# Mutating a minibinder against a LuxR family regulator

The target is a bacterial LuxR family transcriptional regulator.

Target sequence: MVRNNKEIKLTDREKQVLSLLIDGYSNEEAADLLTLSRRTIEAHRSRIMLKTDMHDLPSLVKYGIKTGLTSVDSHRTHDQDDQVSA

Starting binder sequence: SEEFYKDWKASDLQEFIEDLINSLVKEQPGSYATLAKDKNGNWKVVLEYAPKNAEEIRKEMKKITKKLLKKMSKKELIKYADNALEILDNQ

This is the structural model for those sequences.
């Protein structure tokens, strides 16, 4: 019997970055939140896309919901109608 | 991989590598990361297990690593980053 070996292994940092990108944070916003350079965020994002073979946001959102990194009930953490414009 | 880093500054690569090393030791409690040259002369990451002293050794290795990264060429930094990534992905 063959176990399903399609499990994608993201590092803990890649999961953090993916969660922020799914919630609508820009690379610069994610860099500020995690205290990383913008280039480091770009590298983690590139690796997420390479590992998942998903290159568009809807696909990544579905992945994040399926794996528990985010939920369909999340209240727009990036909604600009709040007092936060960035 | 060299194409991805084409527009990166060496300082960007140094910061990325430091984040990768932090990730490596976080996923392996009681370990620290050190540097060694392989038989081709390329720097590689080596994880060593020393649970009693890991925190103190990490502190010193962080200082040594920062100094060595500043002396590396961009090509060397890219190879070191790729090595760190390979180890991290195989955990």
């Amino acid at each position: 019997m063959v176990r399903n070996n399609k499990e994608i292994k993201l590092t803990d940092r890649e999961k953090q970055v993916l969660s922020l990108l799914i919630d609508g944070y820009s690379n610069e916003e994610a860099a500020d939140l995690l205290t990383l350079s913008r280039r480091t965020i770009e590298a983690h994002r590139s690796r997420i896309m390479l590992k998942t073979d998903m290159h568009d946001l809807p696909s990544l959102v579905k992945y994040g919901i399926k794996t528990g990194l985010t939920s369909v009930d999340s209240h727009r953490t990036h909604d600009q109608d709040d007092q936060v414009s960035a | 991989s060299e194409e991805f880093y084409k527009d990166w500054k060496a300082s960007d690569l140094q910061e990325f590598i430091e984040d990768l090393i932090n990730s490596l030791v976080k996923e392996q409690p009681g370990s620290y990361a050190t540097l060694a040259k392989d038989k081709n002369g390329n720097w590689k990451v080596v994880l060593e297990y020393a649970p009693k002293n890991a925190e103190e050794i990490r502190k010193e290795m962080k200082k040594i690593t920062k100094k060595l990264l500043k002396k590396m060429s961009k090509k060397e930094l890219i190879k070191y980053a790729d090595n760190a990534l390979e180890i991290l992905d195989n955990q």

All structures and effects described here are computed, not measured, and real binding may differ.

1. Asp7→Trp and Phe16→Ser: predicted binding falls sharply from that of the parent, the best design so far and here the starting sequence. In the parent, binder Asp7 makes a backbone hydrogen bond to target Arg39, and Phe16, in the binder's first helix, rests against target Thr40 and Ala43. The mutant cannot be placed reliably. Serine is probably too small to replace the ring, though the bulky tryptophan may also interfere.

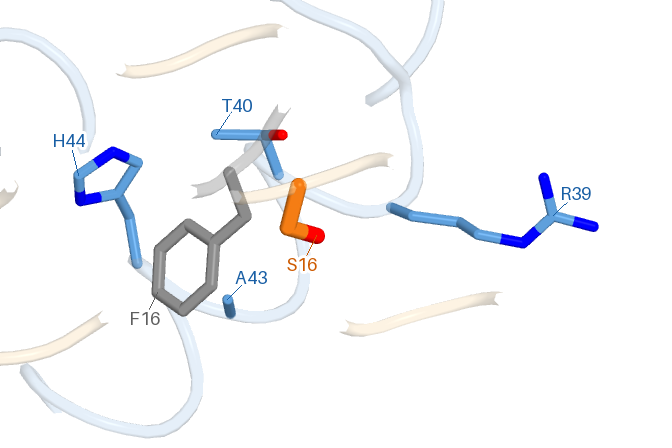
Phe16→Ser near target Arg39, Thr40, Ala43 and His44, with the old side chain gray, the new one orange and target residues blue. In every panel, a dashed line is a polar contact in that particular model; some don't hold up in repeat predictions, and the text doesn't count them.

2. Glu15→Asp with Asp19→Ser is predicted to weaken binding greatly. In the parent's first helix, Glu15 only grazes the target, but Asp19 forms a salt bridge with target Arg13, hydrogen-bonds to His44 and lies against Leu36 and Thr40. No dependable complex emerges, plausibly because serine lacks the charge and reach for this network.

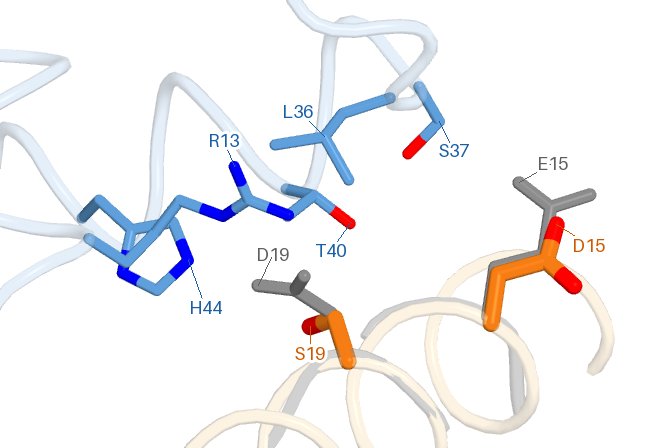
Asp19→Ser and Glu15→Asp overlaid on the parent's pose, with target Arg13, Leu36, Ser37, Thr40 and His44.

3. When Glu15→Lys and Leu88→Val enter the parent, modelled binding is much weaker, and the binder's placement becomes uncertain. Leu88, in the binder's third helix, sits against target Thr11, which the shorter valine may not reach. Lysine also brings positive charge toward an arginine-rich surface, so either mutation could be responsible.

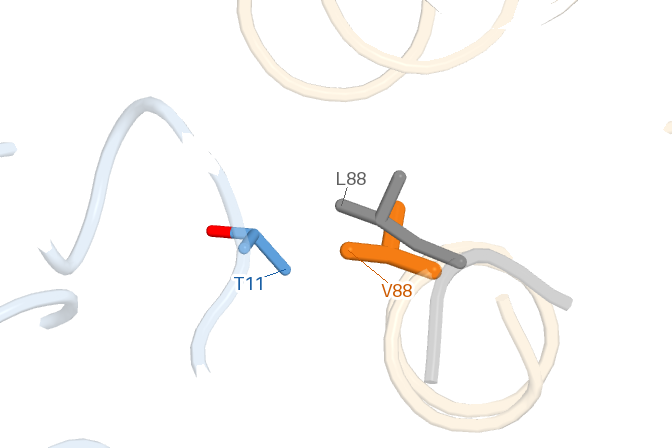
Leu88→Val overlaid on the parent's pose, beside target Thr11.

4. With Asp7→Lys and Asp12→Pro, expected binding drops steeply. Both binder aspartates engage target Arg39 in the parent, Asp7 by a backbone hydrogen bond and Asp12 by packing and a salt bridge. The mutant has no well-defined bound position. Replacing two acids, one with a base, probably disfavors the arginine's approach, and proline may distort the first helix.

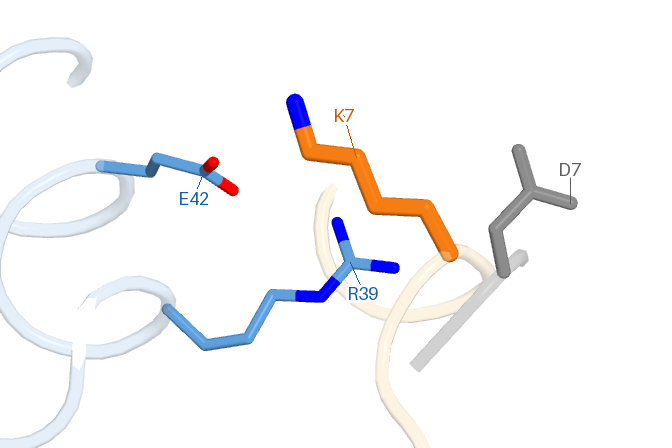
Asp7→Lys overlaid on the parent's pose, with target Arg39 and Glu42.

5. Ser23→Thr with Ile87→Val strengthens predicted binding. In the binder's first helix, Ser23 hardly reaches target Arg13, whereas threonine, with its extra methyl group, packs against it. Binder position 87 makes no lasting target contact before or after, so threonine is the likelier cause, though it is not tested alone. This design becomes the parent.

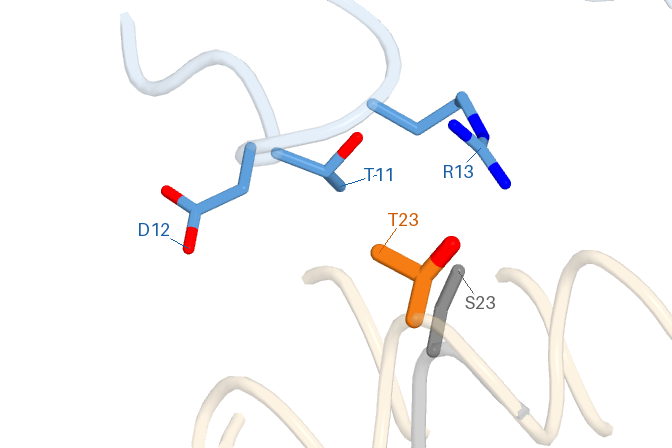
Ser23→Thr with target Thr11, Asp12 and Arg13.

6. When Glu27→Gln and Leu85→Gln are introduced, computed binding improves. Binder Glu27 hydrogen-bonds to the backbone of target Asp12, bringing two negative charges together. Glutamine keeps that bond and the packing on this aspartate, presumably without the repulsion, though it gives up contact with target Thr11. In the binder's third helix, Gln85 lies against target Arg47 as leucine did. Their separate contributions are unknown, and both are carried forward.

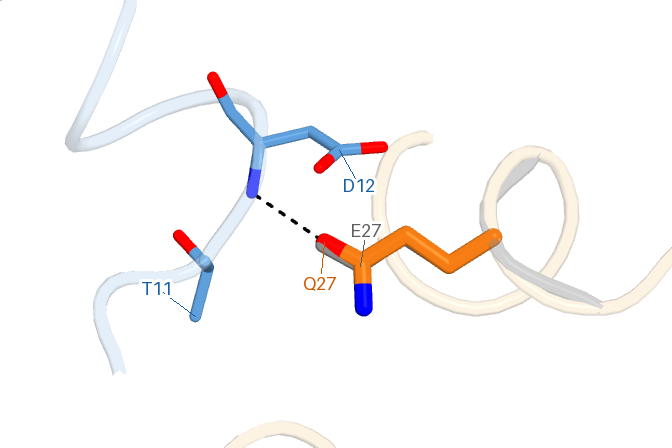
Glu27→Gln with target Thr11 and Asp12.

7. Ala50→Ser and Gln85→Leu: predicted binding goes far down, leaving no trustworthy model of the complex. Binder Ala50 lies in a loop without steady target contact, and the second mutation restores a leucine that packed against target Arg47 in earlier parents. The contacts do not explain so large a loss.

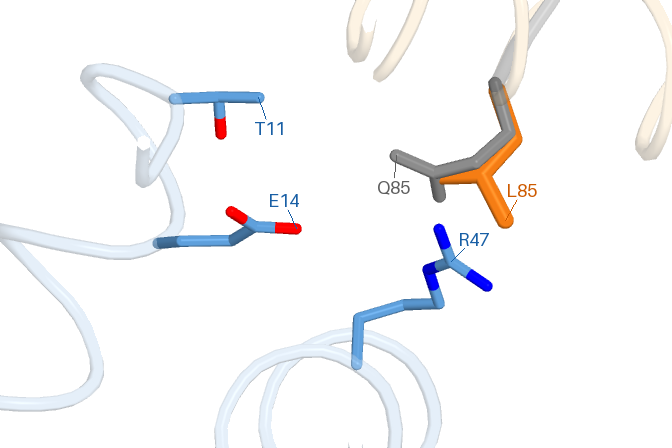
Gln85→Leu overlaid on the parent's pose, with target Thr11, Glu14 and Arg47.

8. Ala54→Val with Glu76→Gln is expected to strengthen binding. These positions, in the binder's second and third helices, make no consistent contact with the target in either design. The effect may act through the binder's own fold, but the interface offers no explanation. Both mutations join the parent.

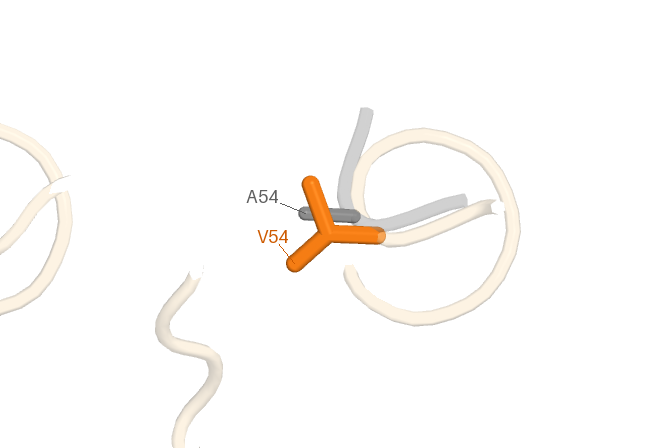
Ala54→Val, with no target residue near enough to draw.

9. When the parent receives Trp8→Phe and Lys44→Val, modelled binding weakens. Phe8, in a binder loop, still meets target Arg39 and Ala43, while binder position 44, on a strand, stays out of contact. The smaller ring may cover this patch less well, or valine may affect the fold. A new hydrogen bond from binder Glu15 to target Ser37 and new packing of binder Phe16 against target His44 do not compensate.

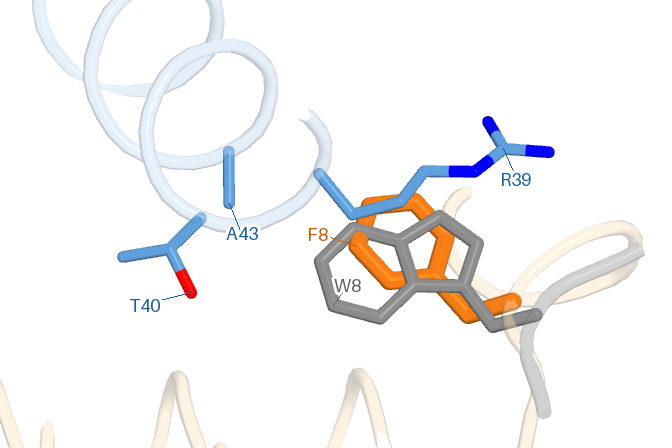
Trp8→Phe with target Arg39, Thr40 and Ala43.

10. Phe16→Tyr with Val25→Thr greatly weakens predicted binding. Tyrosine keeps the ring against target Thr40 and Ala43, and binder position 25 has no steady target contact. However, binder Asp19 trades its bonds to target Arg13 and His44 for hydrogen bonds to Ser37 and Thr40, and binder Gln27 loses its bond to the target backbone. The first helix may have shifted, with the new bonds a poor substitute for the old.

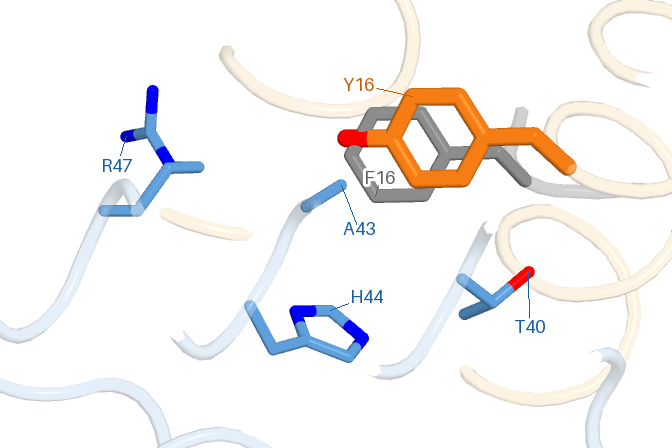
Phe16→Tyr with target Thr40, Ala43, His44 and Arg47.

11. When Phe16→Tyr is introduced with Ala81→Ile, computed binding is essentially unchanged, and the parent is retained. Tyrosine packs against target His44 as well as Thr40 and Ala43, binder position 81 stays off the target, and binder Asp19 keeps its partners. Tyrosine can therefore be accommodated, suggesting that the loss in design 10 involves Val25→Thr, alone or in combination.

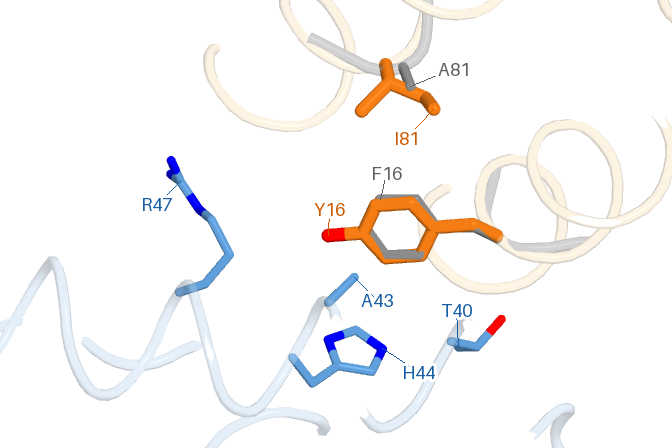
Phe16→Tyr and Ala81→Ile, with target Thr40, Ala43, His44 and Arg47.

12. With Ala10→Pro and Phe16→Tyr, expected binding falls a long way. The ring still meets target Thr40 and Ala43, but binder Asp19 switches partners and binder Gln27 loses its hydrogen bond, just as in design 10. Binder position 10 has no steady target contact, yet proline restricts the backbone and may, perhaps together with tyrosine, alter how the first helix sits.

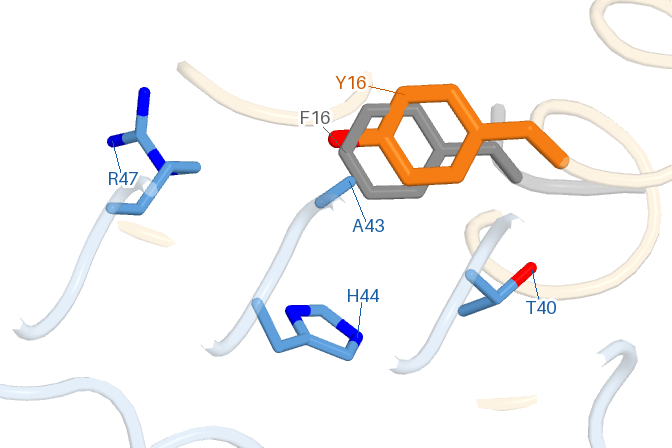
Phe16→Tyr beside target Thr40, Ala43, His44 and Arg47.

13. Trp8→Phe with Ile64→Lys is predicted to weaken binding severely. Binder Phe8 keeps contact with target Arg39 and Ala43. Binder Phe4 and Glu15 gain contacts with target Arg47 and Ser37 respectively, but binder Phe16 leaves target Thr40. Position 64 does not engage the target, so the greater loss than in design 9 may reflect a charge disrupting packing around the binder's second helix.

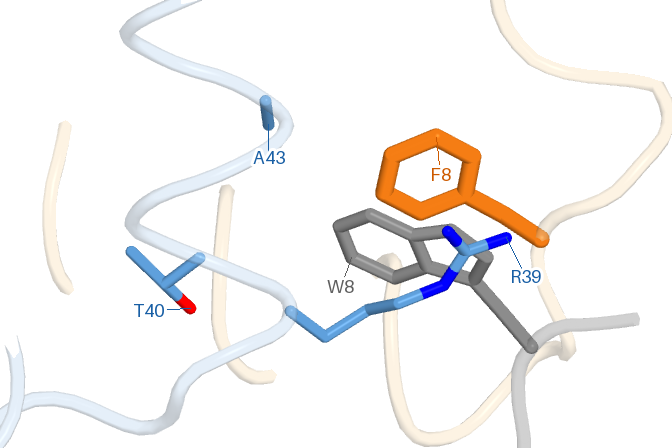
Trp8→Phe beside target Arg39, Thr40 and Ala43.

14. When Asp19→Tyr and Leu88→Ser enter the parent, modelled binding is far weaker, and no reliable bound arrangement is found. Bulky, neutral tyrosine cannot reproduce the salt bridge to target Arg13, and serine offers target Thr11 little nonpolar surface. Either loss could account for the result.

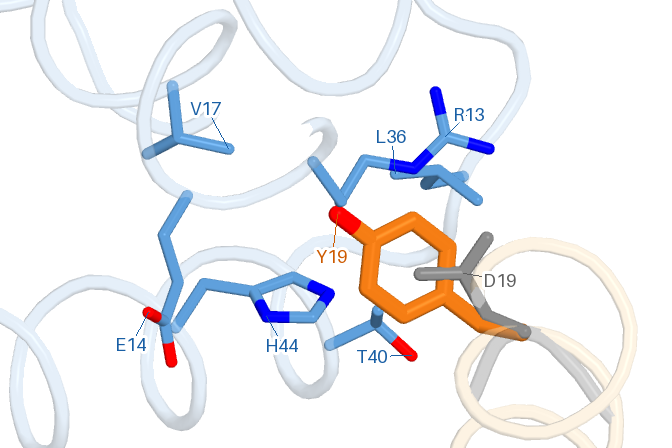
Asp19→Tyr overlaid on the parent's pose, with target Arg13, Leu36, Thr40 and His44 among the residues drawn.

15. Phe4→Tyr and Leu88→Asn: predicted binding declines sharply. Tyr4, in a binder loop, keeps the packing against target Ala43 and Ser46 and adds a hydrogen bond to the backbone of Glu42. Binder Asn88 still touches target Thr11, and binder Glu15 gains hydrogen bonds to target Ser37 and Thr40. However, binder Asp12 loses its salt bridge to target Arg39. That loss, or the polarity of asparagine, may outweigh the added bonds.

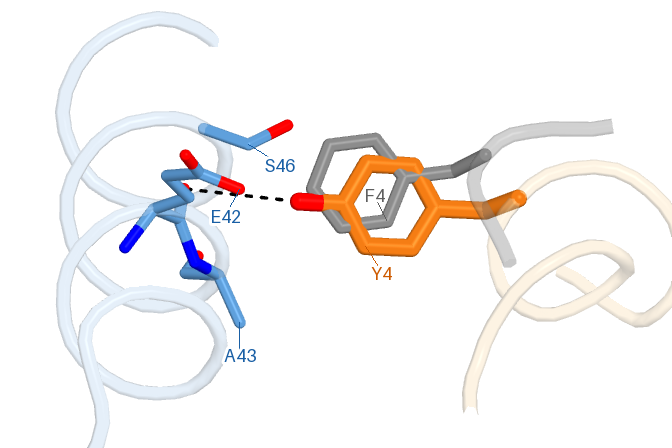
Phe4→Tyr with target Glu42, Ala43 and Ser46.

16. Trp8→Asn with Gln27→His greatly weakens expected binding and leaves the binder's position unresolved. Asparagine lacks the broad ring that lies against target Arg39 and Ala43, while histidine may be unable to match glutamine's hydrogen bond to the backbone of target Asp12.

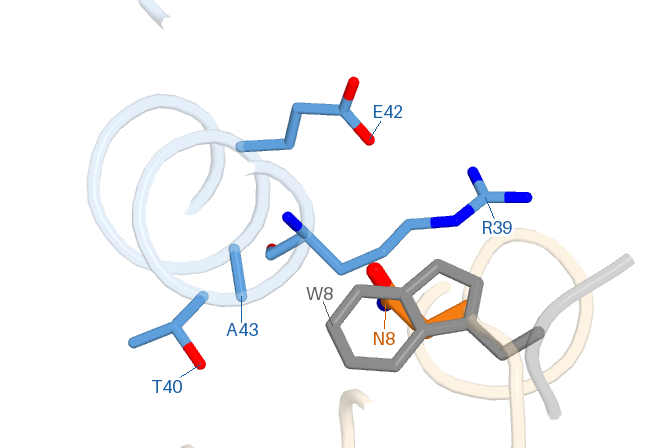
Trp8→Asn overlaid on the parent's pose, with target Arg39, Thr40, Glu42 and Ala43.

The best overall is design 8, which carries Ser23→Thr, Glu27→Gln, Ala54→Val, Glu76→Gln, Leu85→Gln and Ile87→Val. Its interface is modelled with confidence, and its predicted binding is far better than that of the starting binder.

Final binder sequence: SEEFYKDWKASDLQEFIEDLINTLVKQQPGSYATLAKDKNGNWKVVLEYAPKNVEEIRKEMKKITKKLLKKMSKKQLIKYADNAQEVLDNQ

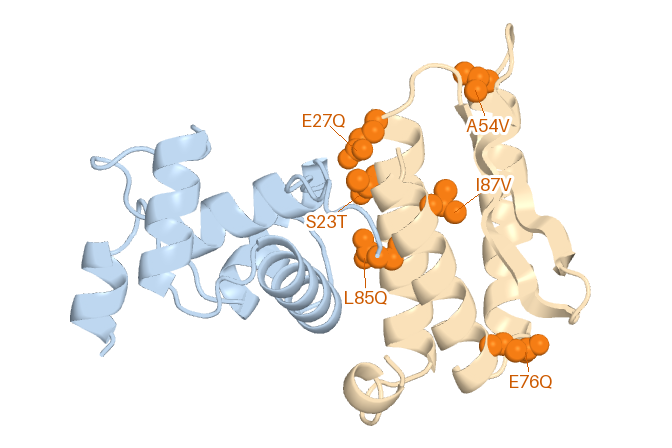
The final complex, with the target pale blue, the binder pale orange and side chains that differ from the start as orange spheres.

The predictions favor a binder that meets this target's positive charges with acids. Binder Asp19 pairs with target Arg13 and His44, binder Asp12 with target Arg39, and binder Asp89, never mutated here, with target Arg47 and Lys51. Aromatic binder residues Phe4, Trp8 and Phe16 surround target Ala43, and binder Leu88 gives target Thr11 a nonpolar partner. Neutral polar side chains complete the favored interface: binder Thr23 against target Arg13, binder Gln27 beside target Asp12, and binder Gln85 against target Arg47.

Because the mutations come in pairs, rules for single positions remain inferences. The predictions argue against removing binder Asp12 or Asp19, shrinking the aromatic rings or Leu88, placing an acid beside target Asp12, and putting proline in the first helix. They also disfavor gaining hydrogen bonds at the expense of the salt bridges to target Arg13 and Arg39.